# Mutating a nanobody against a TOBE domain-containing protein

The target was a TOBE domain-containing protein from Streptomyces.

Target sequence: MKVAPDARVIAAGDLNDTHVGERFSYENAEGVAFHARIAFVEVRHDLVNVTLDGVVHEGNSVVLGLRPEEELHFTP

Starting nanobody, numbered sequentially along the chain: EVQLVESGGGVVQPGGSLRLSCAASGFTQPILTMYWYRQAAGIERELIASITDSGDTDYVDSVKGRFTISRDNSENTMYLQMNSLRAEDTGLYYCTALSPPSAKYKPLILVLYWGQGTLVTVSS

Predicted complex (target, then binder):
């Protein structure tokens, strides 16, 4: 995974409303990478749903379903 | 085609009750979490309640104890029982559902589908 050297790393389970509007990078184990801004975040006991700002599928918002331990890389 | 259709909105006096329904159809993948959002005039949409496919619920503080979300998975229907309604509950209430758009987007990619909304007016 390619990230900026000064990127801030946050576990998905530590996300909250203060992260809304921030840009992040994430890459899963299959090498699928996402570079997006957080529009909304929902943190539950065993999962985190991150809604991607301006990313749509047939007019509907796209959401990443992440495990709490997955790492997101934030760029300034 | 995926559809979410809300019903049950109307005009009610403060302290009154309404029950909203949301019927889901056209989903080819499991519906995971369903949500109610509301939007008052001039304000951003607010998530107010959620329910997972296993029945786990969550609420924003302003509705706790007054609103109850429930779900009938056999009929793909979600409900919101709204009691002790207040003027600030006035707004357009949207049903939403989180589901993969197809089997090929597993397990990470989900889509949040939106209904058209049903209007709730709490007015004396």
């Amino acid at each position: 995974m390619k990230v900026a050297p000064d990127a801030r790393v946050i576990a998905a389970g530590d996300l909250n409303d203060t992260h809304v509007g921030e840009r992040f990078s994430y890459e899963n184990a299959e090498g699928v990478a996402f570079h997006a801004r957080i529009a909304f975040v929902e943190v539950r006991h065993d999962l985190v749903n991150v809604t991607l700002d301006g990313v749509v599928h047939e007019g509907n918002s796209v959401v990443l379903g992440l495990r709490p331990e997955e790492e997101l890389h934030f760029t300034p | 085609e995926v559809q979410l259709v809300e019903s049950g909105g109307g005009v009610v006096q403060p302290g009154g009750s309404l029950r909203l329904s949301c019927a889901a159809s056209g989903f080819t993948q499991p519906i995971l979490t369903m949500y109610w959002y509301r939007q008052a005039a001039g304000i951003e949409r607010e998530l107010i309640a959620s329910i997972t496919d296993s029945g786990d619920t969550d609420y924003v503080d302003s509705v706790k104890g007054r609103f109850t979300i429930s779900r009938d998975n056999s009929e793909n229907t979600m409900y919101l029982q709204m009691n002790s309604l207040r003027a600030e509950d006035t707004g357009l209430y949207y049903c939403t559902a989180l589901s993969p758009p197809s089997a090929k987007y597993k397990p990470l990619i989900l889509v949040l589908y939106w209904g058209q909304g049903t209007l709730v007016t709490v007015s004396s």

All structures and binding effects described here were predicted by computer; none was measured in an experiment.

## 1. Leu108→Ser + Val111→Thr

Computed binding went down with Leu108→Ser + Val111→Thr, both in the nanobody's CDR3. Leu108 had rested against target Asn28, Phe34 and Leu64, sharing a backbone hydrogen bond with Gly65, while Val111 had touched target His57 and Asn60. The variant could not be placed reliably on the target. Losing nonpolar surface may have hurt, but neither mutation could be singled out, and the starting sequence remained the working design.

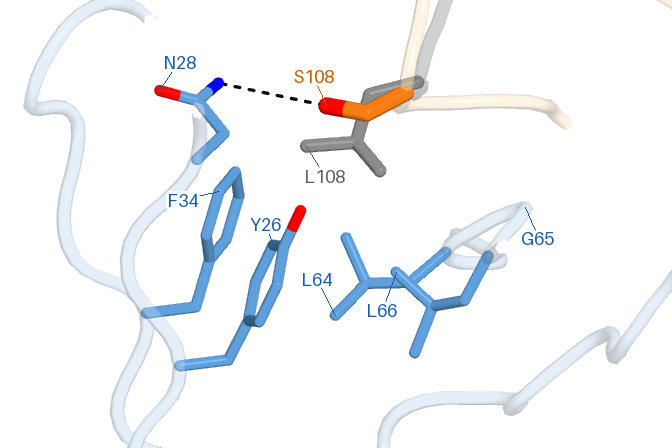
Leu108→Ser near target Asn28, Phe34 and Leu64, with the old side chain gray, the new one orange and target residues blue. Only one of the repeated predictions is pictured each time, with dashes for its possible hydrogen bonds; the text counts only contacts that most of the models share.

## 2. Pro101→Leu

Pro101→Leu, also in CDR3, left computed binding about the same. Leucine settled against target His57, which proline had only grazed, but binder Leu108 lost its packing with target Phe34 and Leu64. These effects may have cancelled, and the working design stayed as it was.

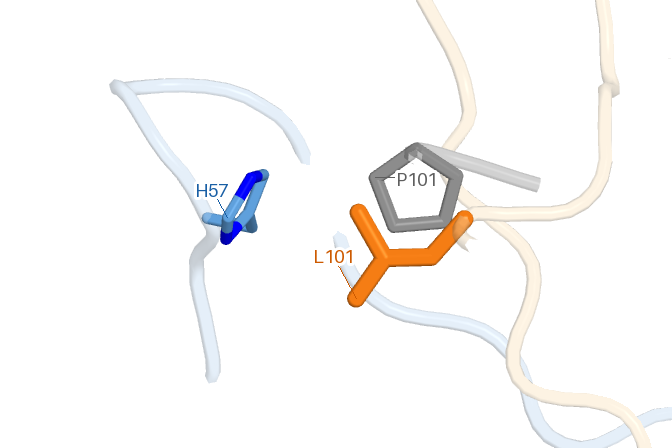
Pro101→Leu beside target His57.

## 3. Pro107→Glu

The CDR3 mutation Pro107→Glu was predicted to be highly advantageous and entered the working design. Neither residue made a lasting contact with the target. Nearby, binder Tyr105 gained packing with target His57 and binder Ile109 with target Val62, while Leu108 loosened from target Phe34, Leu64 and Gly65. Proline restricts the backbone, so replacing it may have let the loop settle differently.

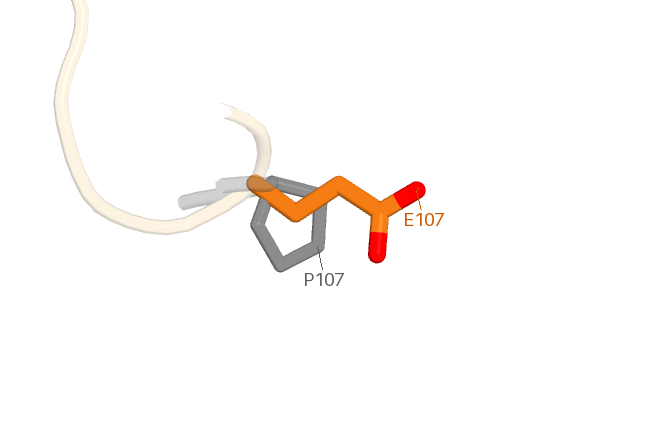
Pro107→Glu, with no target residue close enough to show.

## 4. Asp58→Asn + Leu108→Val

Pairing Asp58→Asn in CDR2 with Leu108→Val sent computed binding sharply down, and both were discarded. Residue 58 only brushed target Arg44 in either form. Val108 restored the backbone bond to target Gly65, but the packing recently gained by binder Tyr105 and Ile109 disappeared. The effect of removing a charge could not be separated from that of shortening the leucine.

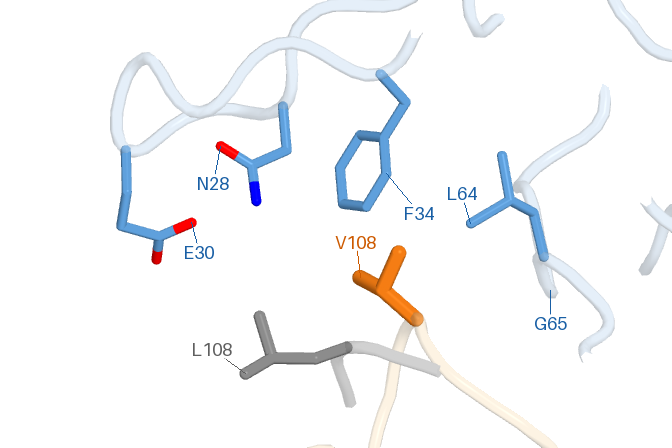
Leu108→Val near target Asn28, Phe34, Leu64 and Gly65.

## 5. Asp56→Glu + Pro101→Leu

With Asp56→Glu + Pro101→Leu, computed binding went up, and the pair was carried forward. In CDR2, Glu56 preserved aspartate's salt bridge to target Arg44, while Leu101 lay against target His57, as proline by now also did. Binder Leu108 recovered its packing with target Leu64 and its bond to Gly65, although the contacts gained in variant 3 were lost. Pro101→Leu had been neutral in an earlier background, but that did not establish which mutation helped here.

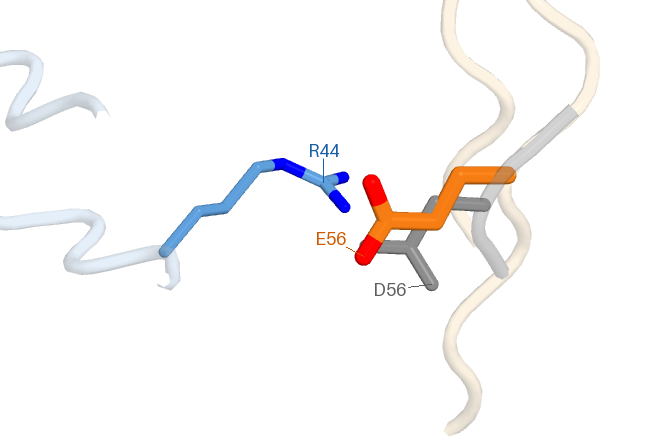
Asp56→Glu beside target Arg44.

## 6. Leu108→Ile

Leu108→Ile was predicted to be severely damaging and was rejected. Isoleucine kept the backbone bond to target Gly65 but lost leucine's contacts with Phe34 and Leu64. The two side chains are isomers, yet isoleucine branches closer to the backbone, which suggested that this site depended on shape as well as hydrophobicity.

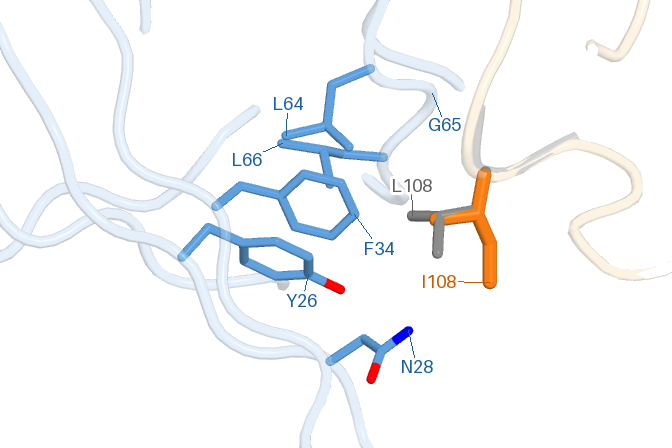
Leu108→Ile among target Phe34, Leu64 and Gly65.

## 7. Val111→His

Computed binding fell steeply with Val111→His, so valine stayed. Histidine retained the packing against target His57 and Asn60 and added hydrogen bonds to the backbone and side chain of His57. These contacts did not explain the loss. Possibly the new bonds failed to repay the cost of stripping water from a larger, polar ring.

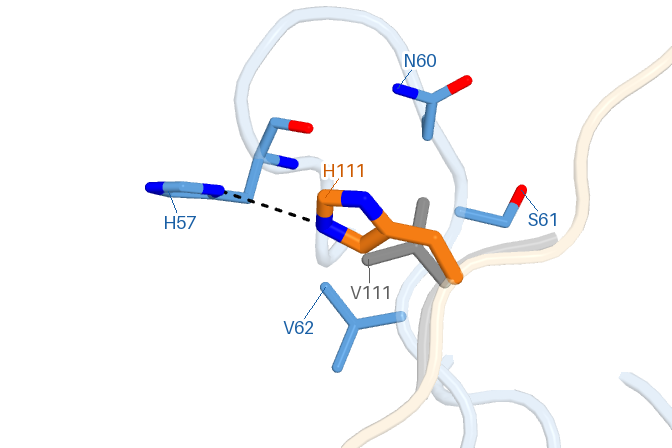
Val111→His beside target His57 and Asn60.

## 8. Leu108→Thr

Leu108→Thr lowered computed binding and was dropped. The backbone bond to target Gly65 survived, but the smaller, more polar threonine no longer packed against Phe34 and Leu64. Binder Glu56 also lost its salt bridge to target Arg44, while binder Glu107 picked up a contact with target Leu47. The missing hydrophobic packing probably contributed, though the contacts left it unclear why threonine cost less than isoleucine.

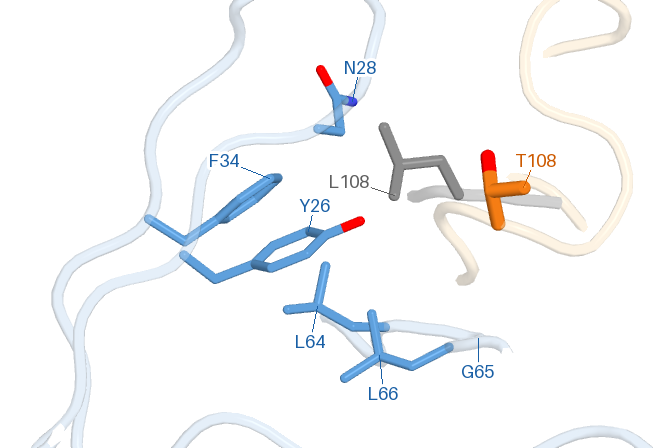
Leu108→Thr among target Phe34, Leu64 and Gly65.

## 9. Lys106→Gly

Lys106→Gly in CDR3 raised computed binding and joined the working design. Neither lysine nor glycine touched the target consistently, but binder Leu108 gained a contact with target Val32. Glycine allows backbone angles that other residues disfavor, so it may have helped the loop seat that leucine.

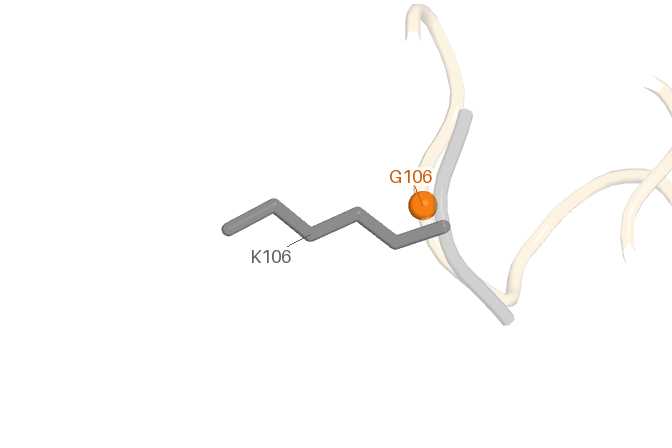
Lys106→Gly, with no target residue near enough to draw.

## 10. Glu56→Asp

Reverting the CDR2 position through Glu56→Asp made no appreciable difference to computed binding, and glutamate was retained. The shorter aspartate only skimmed target Arg44, where glutamate had formed a salt bridge. That bridge therefore seemed to contribute little in this background.

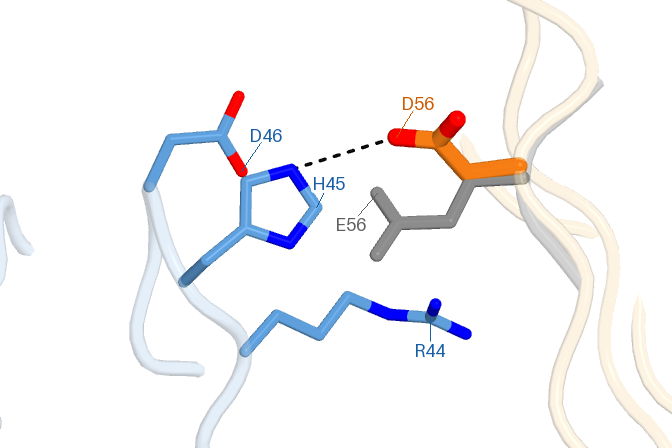
Glu56→Asp near target Arg44, His45 and Asp46.

## 11. Leu98→Tyr

In CDR3, Leu98→Tyr was predicted to be damaging and was left behind. Tyrosine kept leucine's contact with target Val63, reached Asn49 and hydrogen-bonded to Glu42, while binder Tyr113 gained packing with target Asn60. Nothing in these additions accounted for the decline, although fitting a bulky ring and its hydroxyl may have carried a cost.

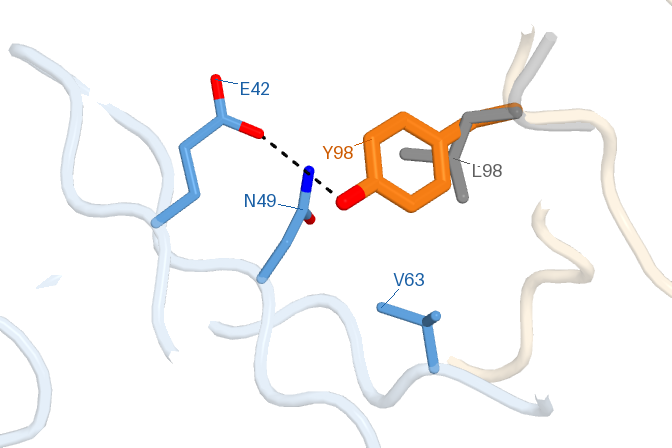
Leu98→Tyr near target Glu42, Asn49 and Val63.

## 12. Gln29→Tyr + Glu56→Asp

Computed binding held roughly steady with Gln29→Tyr + Glu56→Asp, and neither was adopted. Position 29, in CDR1, had no persistent target contact before or after. This time Asp56 did form the salt bridge to target Arg44, supporting the idea that either acidic residue could serve.

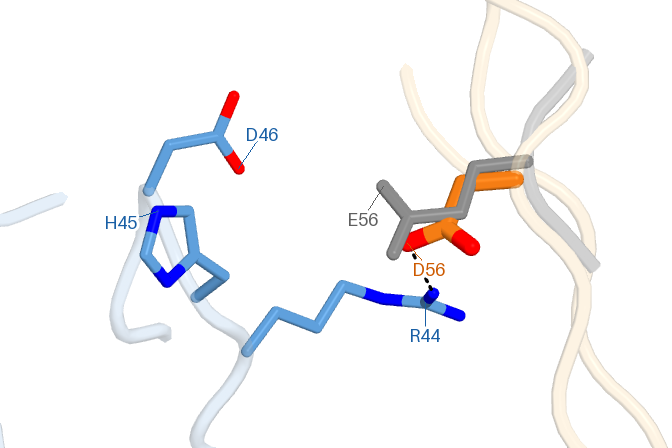
Glu56→Asp alongside target Arg44, His45 and Asp46.

## 13. Leu108→His

A large drop in computed binding followed Leu108→His, which was discarded. Histidine maintained the backbone bond to target Gly65 but gave up the packing with Val32 and Phe34. Elsewhere, binder Ser50 lost a hydrogen bond to target Arg44, and binder Tyr113 met target Asn60. A flat, polar ring was probably a poor match for the nonpolar patch that leucine had occupied.

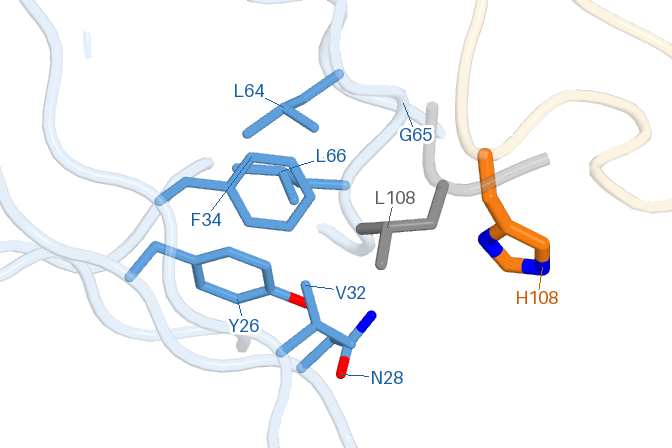
Leu108→His among target Val32, Phe34 and Gly65.

## 14. Glu107→His

Glu107→His was predicted to be tolerated, with no gain to carry forward. Both residues made only glancing contact with target Gly65. Since the negative charge appeared dispensable, the benefit in variant 3 more likely came from removing proline than from adding glutamate.

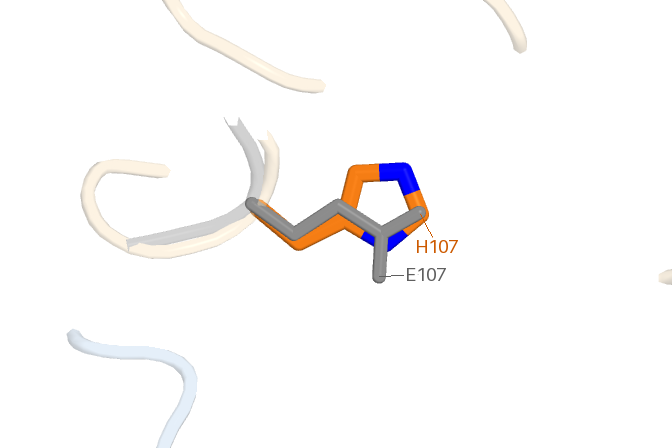
Glu107→His, with no target residue close enough to show.

## 15. Leu112→Lys

Computed binding was essentially unchanged by Leu112→Lys in CDR3, and leucine stayed. Either residue formed a backbone hydrogen bond with target Ser61, and binder Tyr113 again gained contact with target Asn60. An interaction made through the main chain could explain why such different side chains were interchangeable.

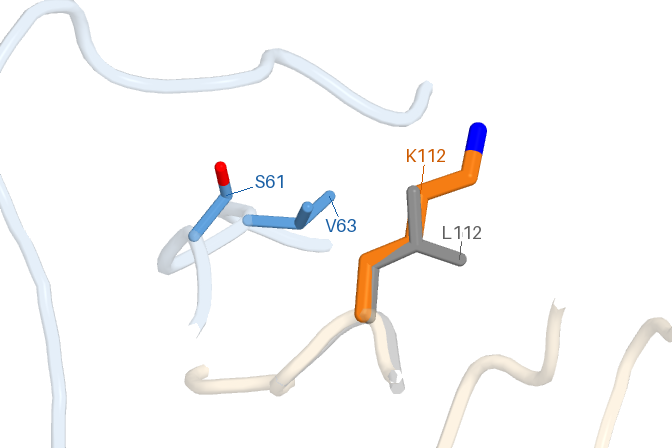
Leu112→Lys near target Ser61 and Val63.

## 16. Leu108→Phe

Leu108→Phe brought computed binding down and was not kept. Phenylalanine preserved the contacts with target Val32, Phe34 and Gly65 and extended to Tyr26, Asn28, Leu64 and Leu66. Binder Tyr113 also touched target Asn60. The broader footprint did not explain the result, but the rigid ring may have fitted less comfortably than leucine.

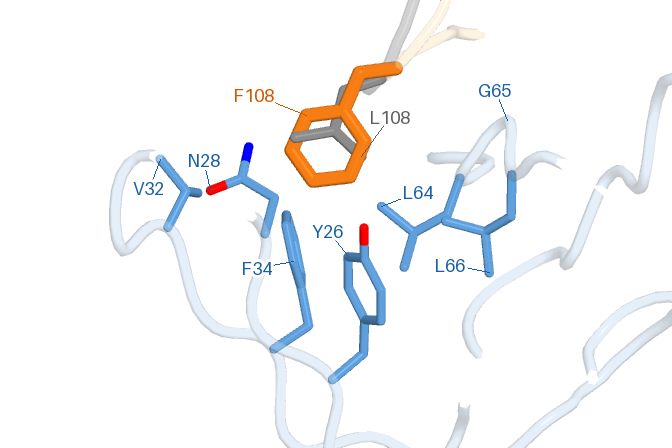
Leu108→Phe among target Tyr26, Asn28, Val32, Phe34, Leu64 and Leu66.

## 17. Tyr35→Asp

The CDR1 mutation Tyr35→Asp was predicted to be about neutral, leaving the working design unchanged. Tyrosine had packed against and hydrogen-bonded to target Glu42, whereas aspartate lay against Arg44 and formed a salt bridge with it. Binder Ser50 switched its hydrogen bond from target Arg44 to His45, binder Tyr37 bonded to Arg44, and binder Leu47 met target Glu42. One polar network apparently replaced another of similar value.

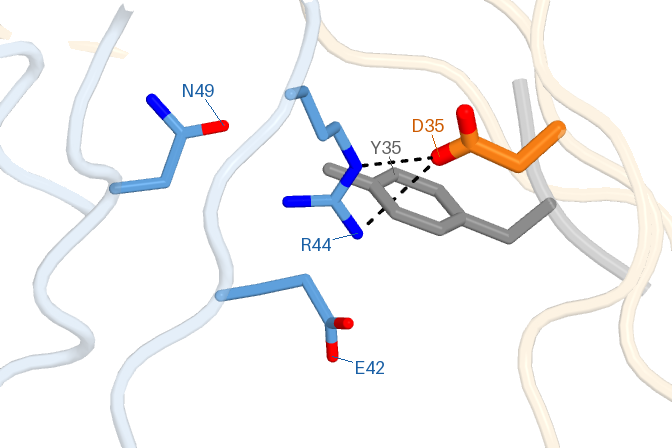
Tyr35→Asp near target Glu42, Arg44 and Asn49.

## The final design and what the target favored

Variant 9 was the best overall. It carried Asp56→Glu + Pro101→Leu + Lys106→Gly + Pro107→Glu, with a confidently modelled interface and computed binding far above that of the starting nanobody.

Final sequence: EVQLVESGGGVVQPGGSLRLSCAASGFTQPILTMYWYRQAAGIERELIASITDSGETDYVDSVKGRFTISRDNSENTMYLQMNSLRAEDTGLYYCTALSPLSAKYGELILVLYWGQGTLVTVSS

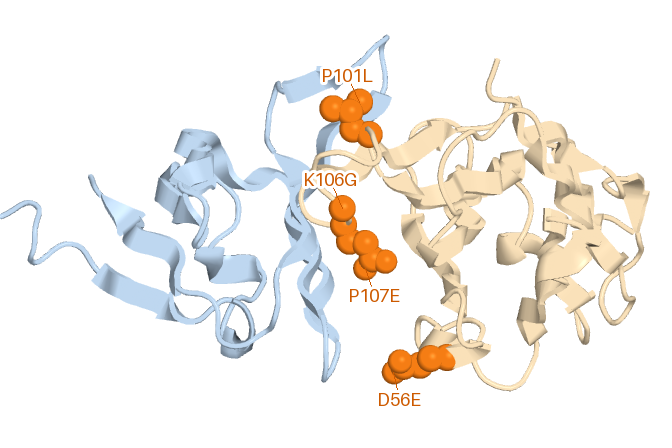
The final complex, with the target pale blue, the binder pale orange and side chains that differ from the start shown as orange spheres.

The predictions favored a CDR3 running alongside a target strand, with binder residues 108, 110 and 112 making backbone hydrogen bonds to target Gly65, Val63 and Ser61, respectively. Medium-sized aliphatic side chains supplied the surrounding packing: Leu108 against target Val32 and Phe34, Ile109 against Phe34, Leu98 and Leu110 against Val63, and Leu101 and Val111 against His57. Leucine was preferred at 108 over every replacement tried, although serine and valine were tested only in pairs. Just before it, the predictions favored glycine at 106 and glutamate or histidine at 107, probably through their effect on loop shape.

The polar patch around target Glu42 and Arg44, met by binder Tyr35, Ser50, Thr52 and Glu56, appeared more forgiving, accepting either acid at 56 and aspartate at 35. Lysine was likewise tolerated at binder position 112. The predictions argued against proline at 107, any tested change of size or shape at 108, tyrosine at 98 and histidine at 111, even where a larger side chain added contacts.